The target is a MADS-box domain-containing protein from Solanoideae.

Target sequence: MTKSGVRSTRNLDPGMKKVILDKILEALFKRANELSIRCDIEIDLIFFAPGENNAFVWPSLAQANDRVKNYLASIKIAKLKKLSTHVDELEKIVDAQKKHVYEIKQMVEQKEMEKLFNDLVETRKEVNELDITKTKSLLKLFAMKRTQLDERKKQPSENVENEIDPNDNKDEEENAGQS

Starting binder sequence: MKLDVEVLIFIKDKSDRNRPLDFFYVRLETPDPSDLVSLLFEAVKEFKNGRGDVPPPSEIAELLEQ

All structures and binding changes here come from computational prediction, with nothing measured at the bench.

The first mutant combines L8E and K14F and is predicted to bind more weakly than the start, which remains the working design. On the binder's first strand, E8 hydrogen-bonds to target Y71 but gives up leucine's side-chain contact with target I46. In the following loop, F14 keeps lysine's contacts but brings no positive charge to target D40 and E42. Either swap could be responsible.

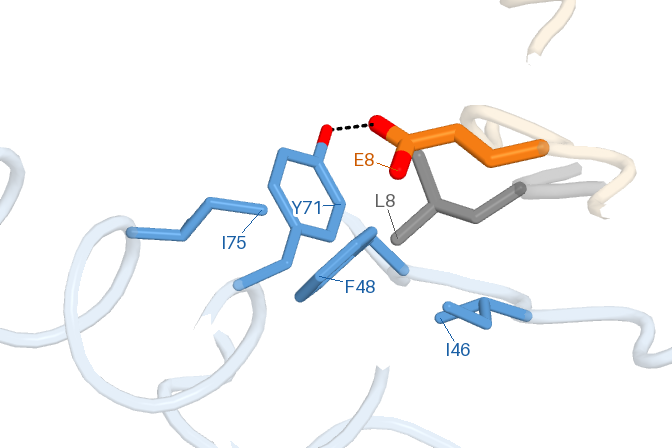
L8E beside target I46, F48 and Y71, with the old side chain gray, the new one orange and target residues blue. These views use one predicted model apiece and draw its polar contacts as dashes; the text goes by what most predictions agree on, which may be fewer bonds.

F10Y, on the first strand, is computed to be unfavorable and is dropped. The backbone hydrogen bond to target D44 survives, but the ring trades target R67 and V68 for I46. The added hydroxyl may be hard to accommodate where phenylalanine nestles against the target helix.

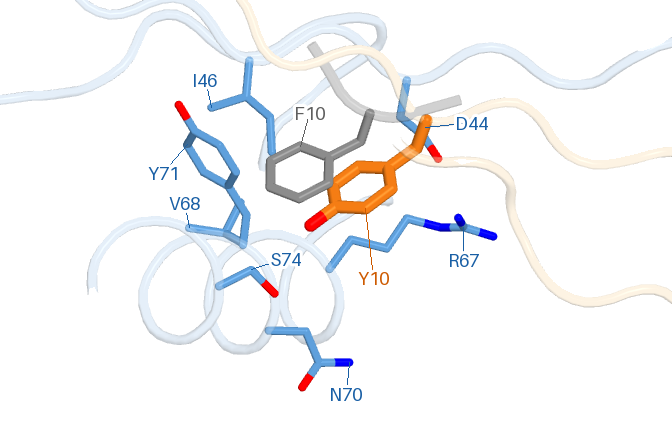
F10Y among target D44, I46, R67, V68 and Y71.

With F23M, on the second strand, predicted binding is improved, and this mutant becomes the working design. Methionine touches target Y71 just as phenylalanine does, while nearby binder L21 gains target R67. A flexible side chain may let this region settle more closely against the helix.

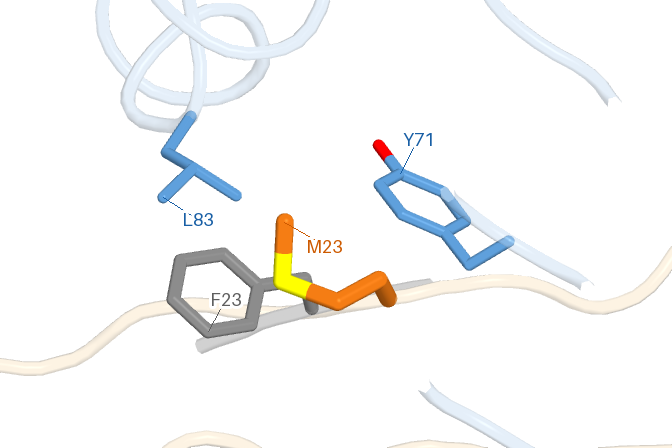
F23M with target Y71 and L83.

V7L with L21I is superior by the score, and both swaps are kept. The pose shifts, and on the first strand L7 reaches target L28 and L45 as well as valine's partner, F47. In the loop, I21 adds target N70 to R67 and Y71. The longer leucine plausibly fills a hydrophobic space, though the two swaps cannot be credited separately.

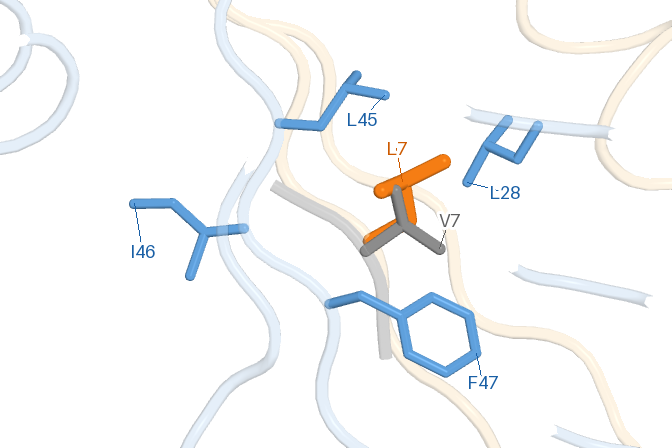
V7L near target L28, L45 and F47, with the old binder laid onto the new pose.

Swapping in L8I and F47Y leaves predicted binding essentially unchanged, so neither is carried forward. Binder I8 retains the backbone bond to target I46, while its side chain meets target F48 instead. On the binder's first helix, Y47 only grazes target I41, against which phenylalanine rests. Small gains and losses may cancel.

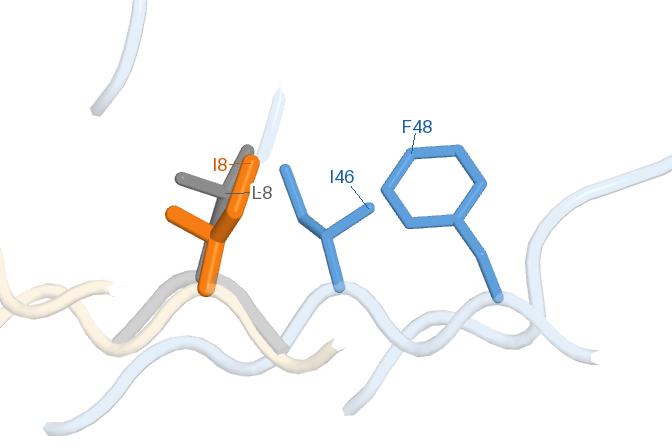
L8I beside target I46 and F48.

A61E, in the second helix, comes out level with the working design by the score and is set aside. Alanine has no steady partner, whereas glutamate touches target I75 and forms a salt bridge with target K79. Such a bridge may gain little when water already solvates both charges well.

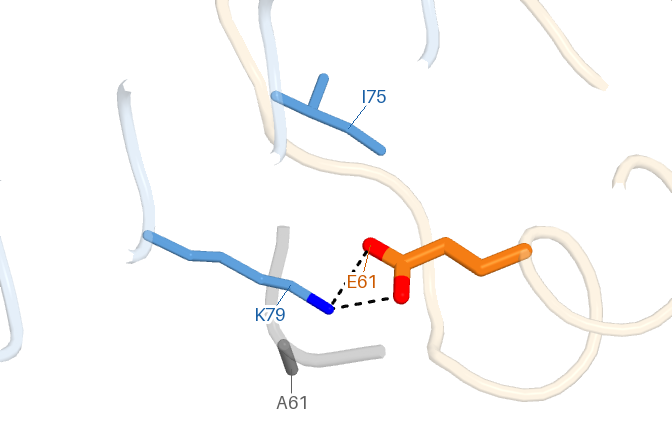
A61E with target I75 and K79, the old binder overlaid on the new pose.

The mutant carrying L7N and K14R is predicted to bind far more weakly and is discarded. Binder N7 loses target L28 and L45, and the pose shifts. Binder R14 forms a salt bridge with target D40 but loses the backbone bond to it, along with contacts to target I41 and E42. A polar amide in a hydrophobic site is a likely cost, although the pairing leaves that unproven.

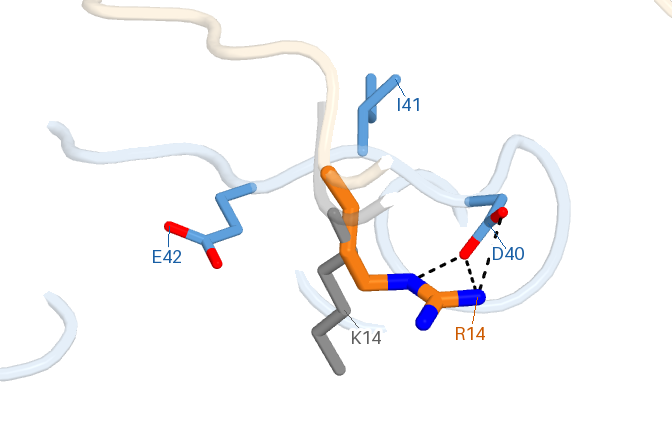
K14R next to target D40, I41 and E42.

Predicted binding is sharply reduced by L36Q with L63I, and the working design stands. On the first helix, Q36 still touches target F47, while position 63 on the second helix has no steady partner either way. The contacts do not explain the drop. One possibility is that glutamine pays heavily for burying its polar end.

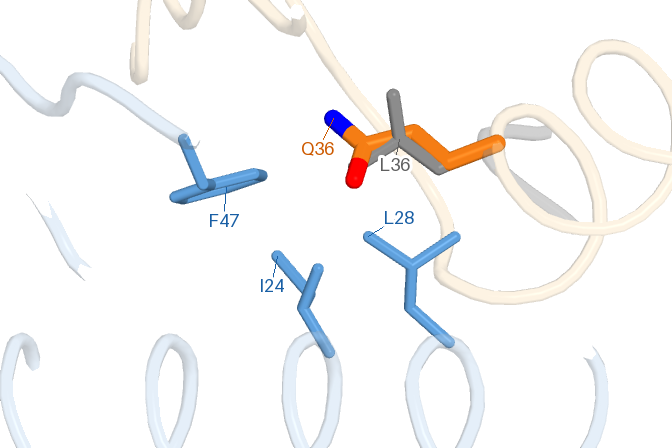
L36Q among target I24, L28 and F47.

V37W, on the first helix, is inferior by the score and is not kept. Valine lies against target A27 and R31, but tryptophan retains only R31. The pose shifts and binder P33 loses target K23, suggesting that the large ring does not fit between the helices.

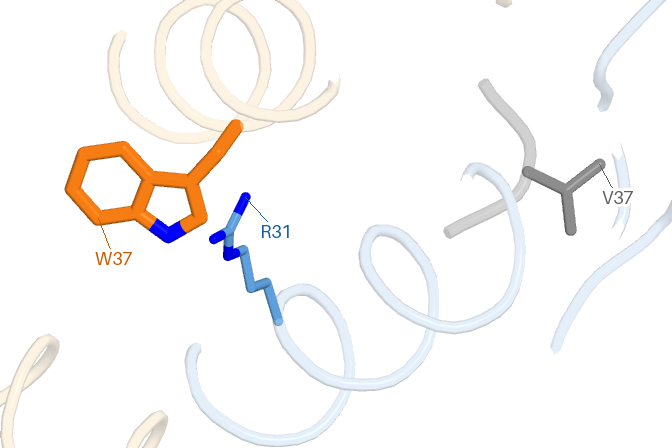
V37W by target R31, with the old binder superimposed on the new pose.

F10Y, now made on the current working design, again gives weaker predicted binding and is dropped. This time the ring keeps target V68 and gains I46 but leaves R67 and Y71. In the shifted pose, binder I21 also loses target N70. In both backgrounds, the hydroxyl seems to disturb how the ring sits against the helix.

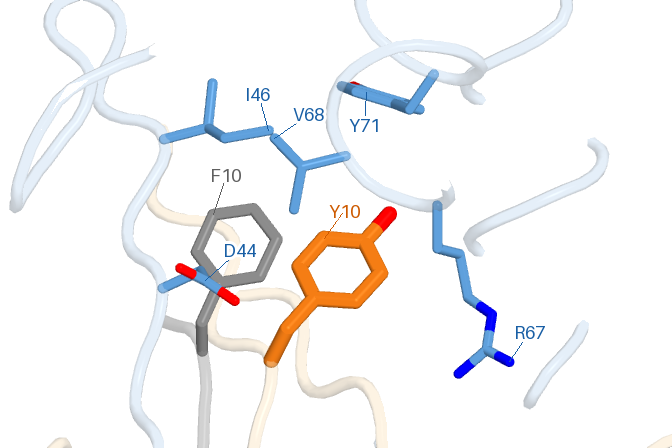
F10Y with target I46, R67, V68 and Y71, the old binder laid onto the new pose.

K14R paired with P31D is computed to be favorable, and both loop swaps enter the working design. R14 keeps the backbone bond to target D40, forms salt bridges with D40 and E42, and hydrogen-bonds to the backbone of target I41. As the pose shifts, D31 meets target I20, where proline only brushes target I24. Arginine suits this acidic patch, but its share of the gain is not isolated, and it does not rescue the earlier L7N mutant.

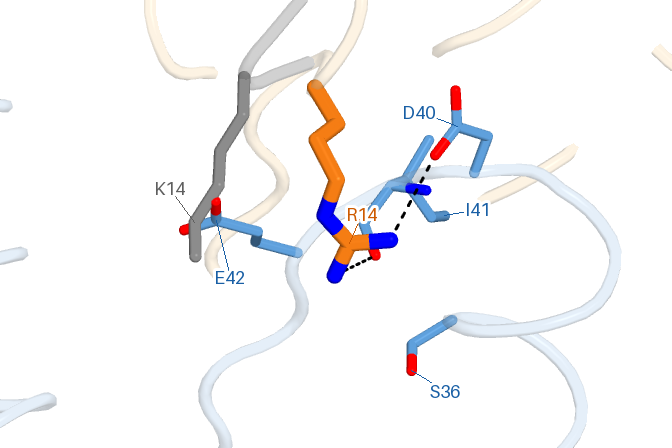
K14R near target D40, I41 and E42, with the old binder overlaid on the new pose.

L8F with F24D makes no appreciable difference to predicted binding, and neither is retained. Like isoleucine before it, F8 keeps the backbone bond to target I46 and moves its side-chain contact to target F48. Position 24, on the second strand, has no steady partner before or after. The pose shifts, and binder R14 loses its backbone bond to target D40.

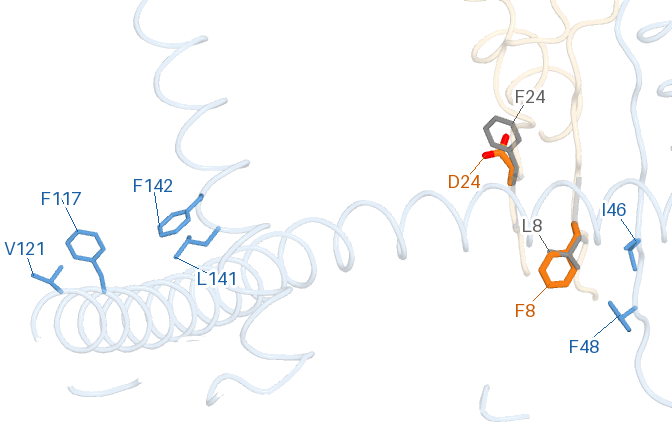
L8F and F24D with target I46, F48, F117, V121, L141 and F142.

L28Y, on the binder's second strand, is computed to be neutral and is left out. Neither side chain makes a lasting target contact, which probably explains the tolerance, although binder L36 picks up target I24.

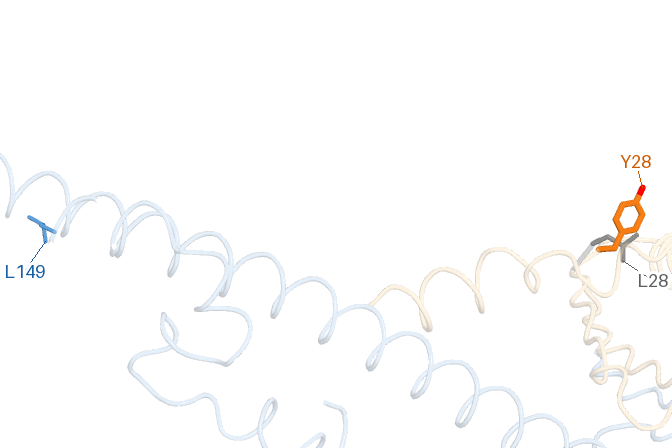
L28Y with target L149.

For L39F, predicted binding is about the same, so leucine stays. The position belongs to the first helix, but neither residue engages the target consistently, and the larger ring apparently has nothing to add.

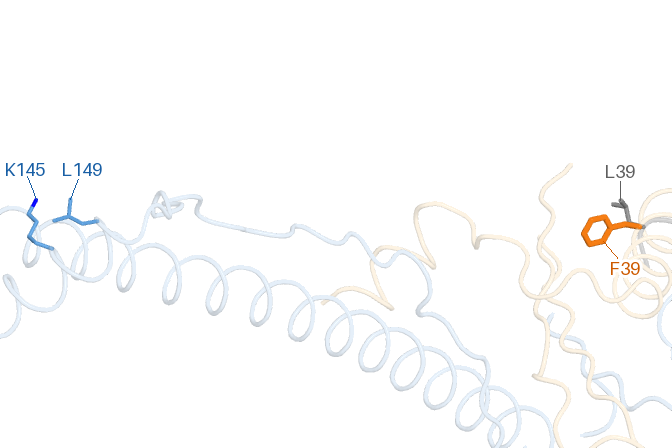
L39F with target K145 and L149.

F10W together with R27E is predicted to bind more weakly and is not adopted. W10 keeps target R67, V68 and Y71 and adds side-chain contacts with D44 and I46, while binder I21 loses target N70. Position 27, on the second strand, stays out of steady contact. The indole may crowd its site, or the charge reversal may act indirectly.

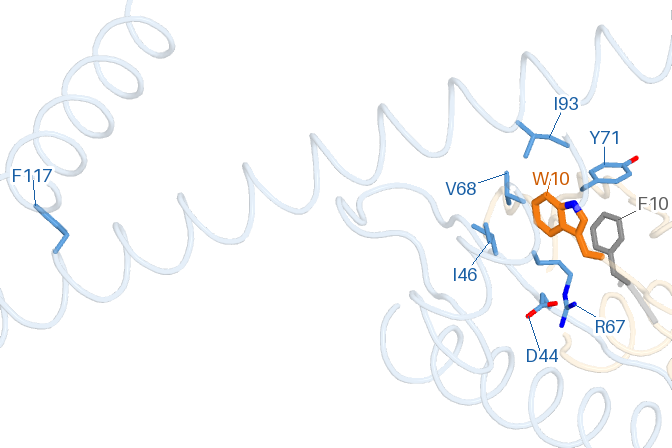
F10W among target D44, I46, R67, V68 and Y71.

E29N, on the second strand, is roughly equivalent by the score, and the working design is unchanged. The pose shifts, but neither residue has a regular target partner, so the lost charge appears to matter little.

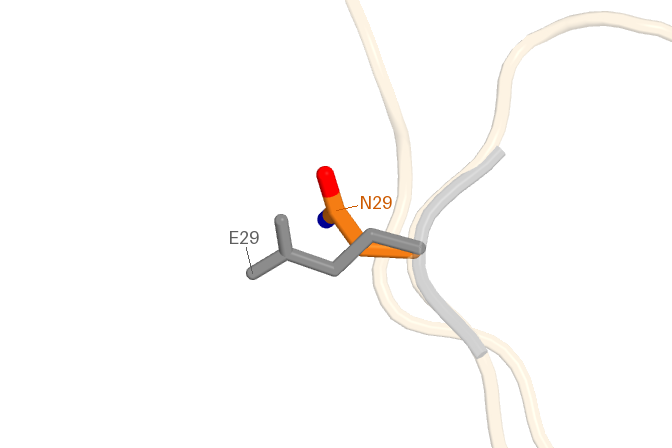
E29N with the old binder laid onto the new pose and no target residue close enough to draw.

M1H with F41W leaves predicted binding about where it is, and neither swap is kept. At the binder's N terminus, histidine only skims target I20, whereas methionine contacts both M16 and I20. On the first helix, W41 leans more fully on target L35 than phenylalanine does. These changes may offset each other in the shifted pose.

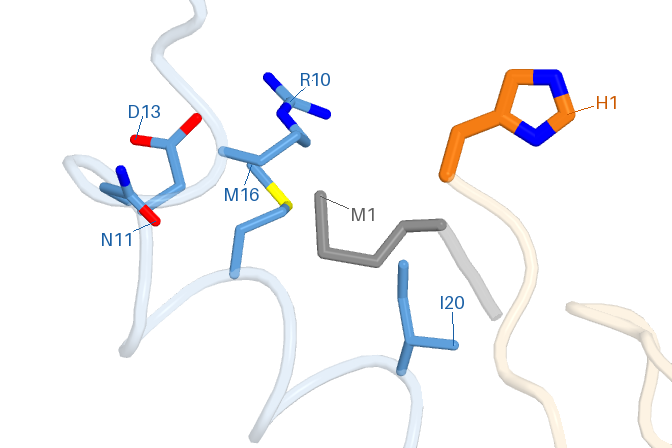
M1H near target D13, M16 and I20.

The best design overall carries V7L, K14R, L21I, F23M and P31D. It is far superior to the start by the score, and its interface is predicted with confidence.

Final binder sequence: MKLDVELLIFIKDRSDRNRPIDMFYVRLETDDPSDLVSLLFEAVKEFKNGRGDVPPPSEIAELLEQ

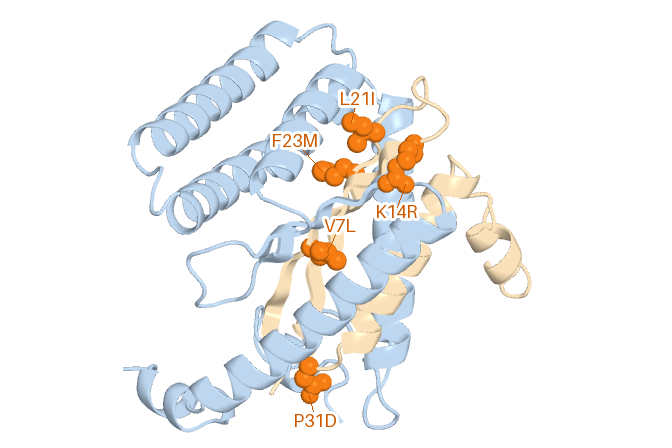
The final complex, with the target pale blue, the binder pale orange and side chains that differ from the start as orange spheres.

The predictions favor a binder that pairs a strand with the target's own, using backbone hydrogen bonds from binder positions 6, 8, 10, 12 and 14 to target F48, I46, D44, E42 and D40, respectively. Position 10 does best with phenylalanine against target R67, V68 and Y71, with binder M23 and I21 meeting the same helix. Judging from paired swaps, position 7 suits leucine among target L28, L45 and F47, position 8 accepts several hydrophobic residues, and position 14 suits arginine beside target D40 and E42.

The binder's first helix supplies a hydrophobic face of P33, L36, V37, L40, V44 and F47, which covers the target from K23 to I41 and reaches target F47. The predictions favor keeping position 37 small and argue against tyrosine at 10. Mutants with polar residues at 7 or 36 fare worst, and those with glutamate at 8 or tryptophan at 10 also lose ground, though each includes a second swap. Lone swaps at peripheral positions 28, 29, 39 and 61 bring no predicted gain, even when a salt bridge forms.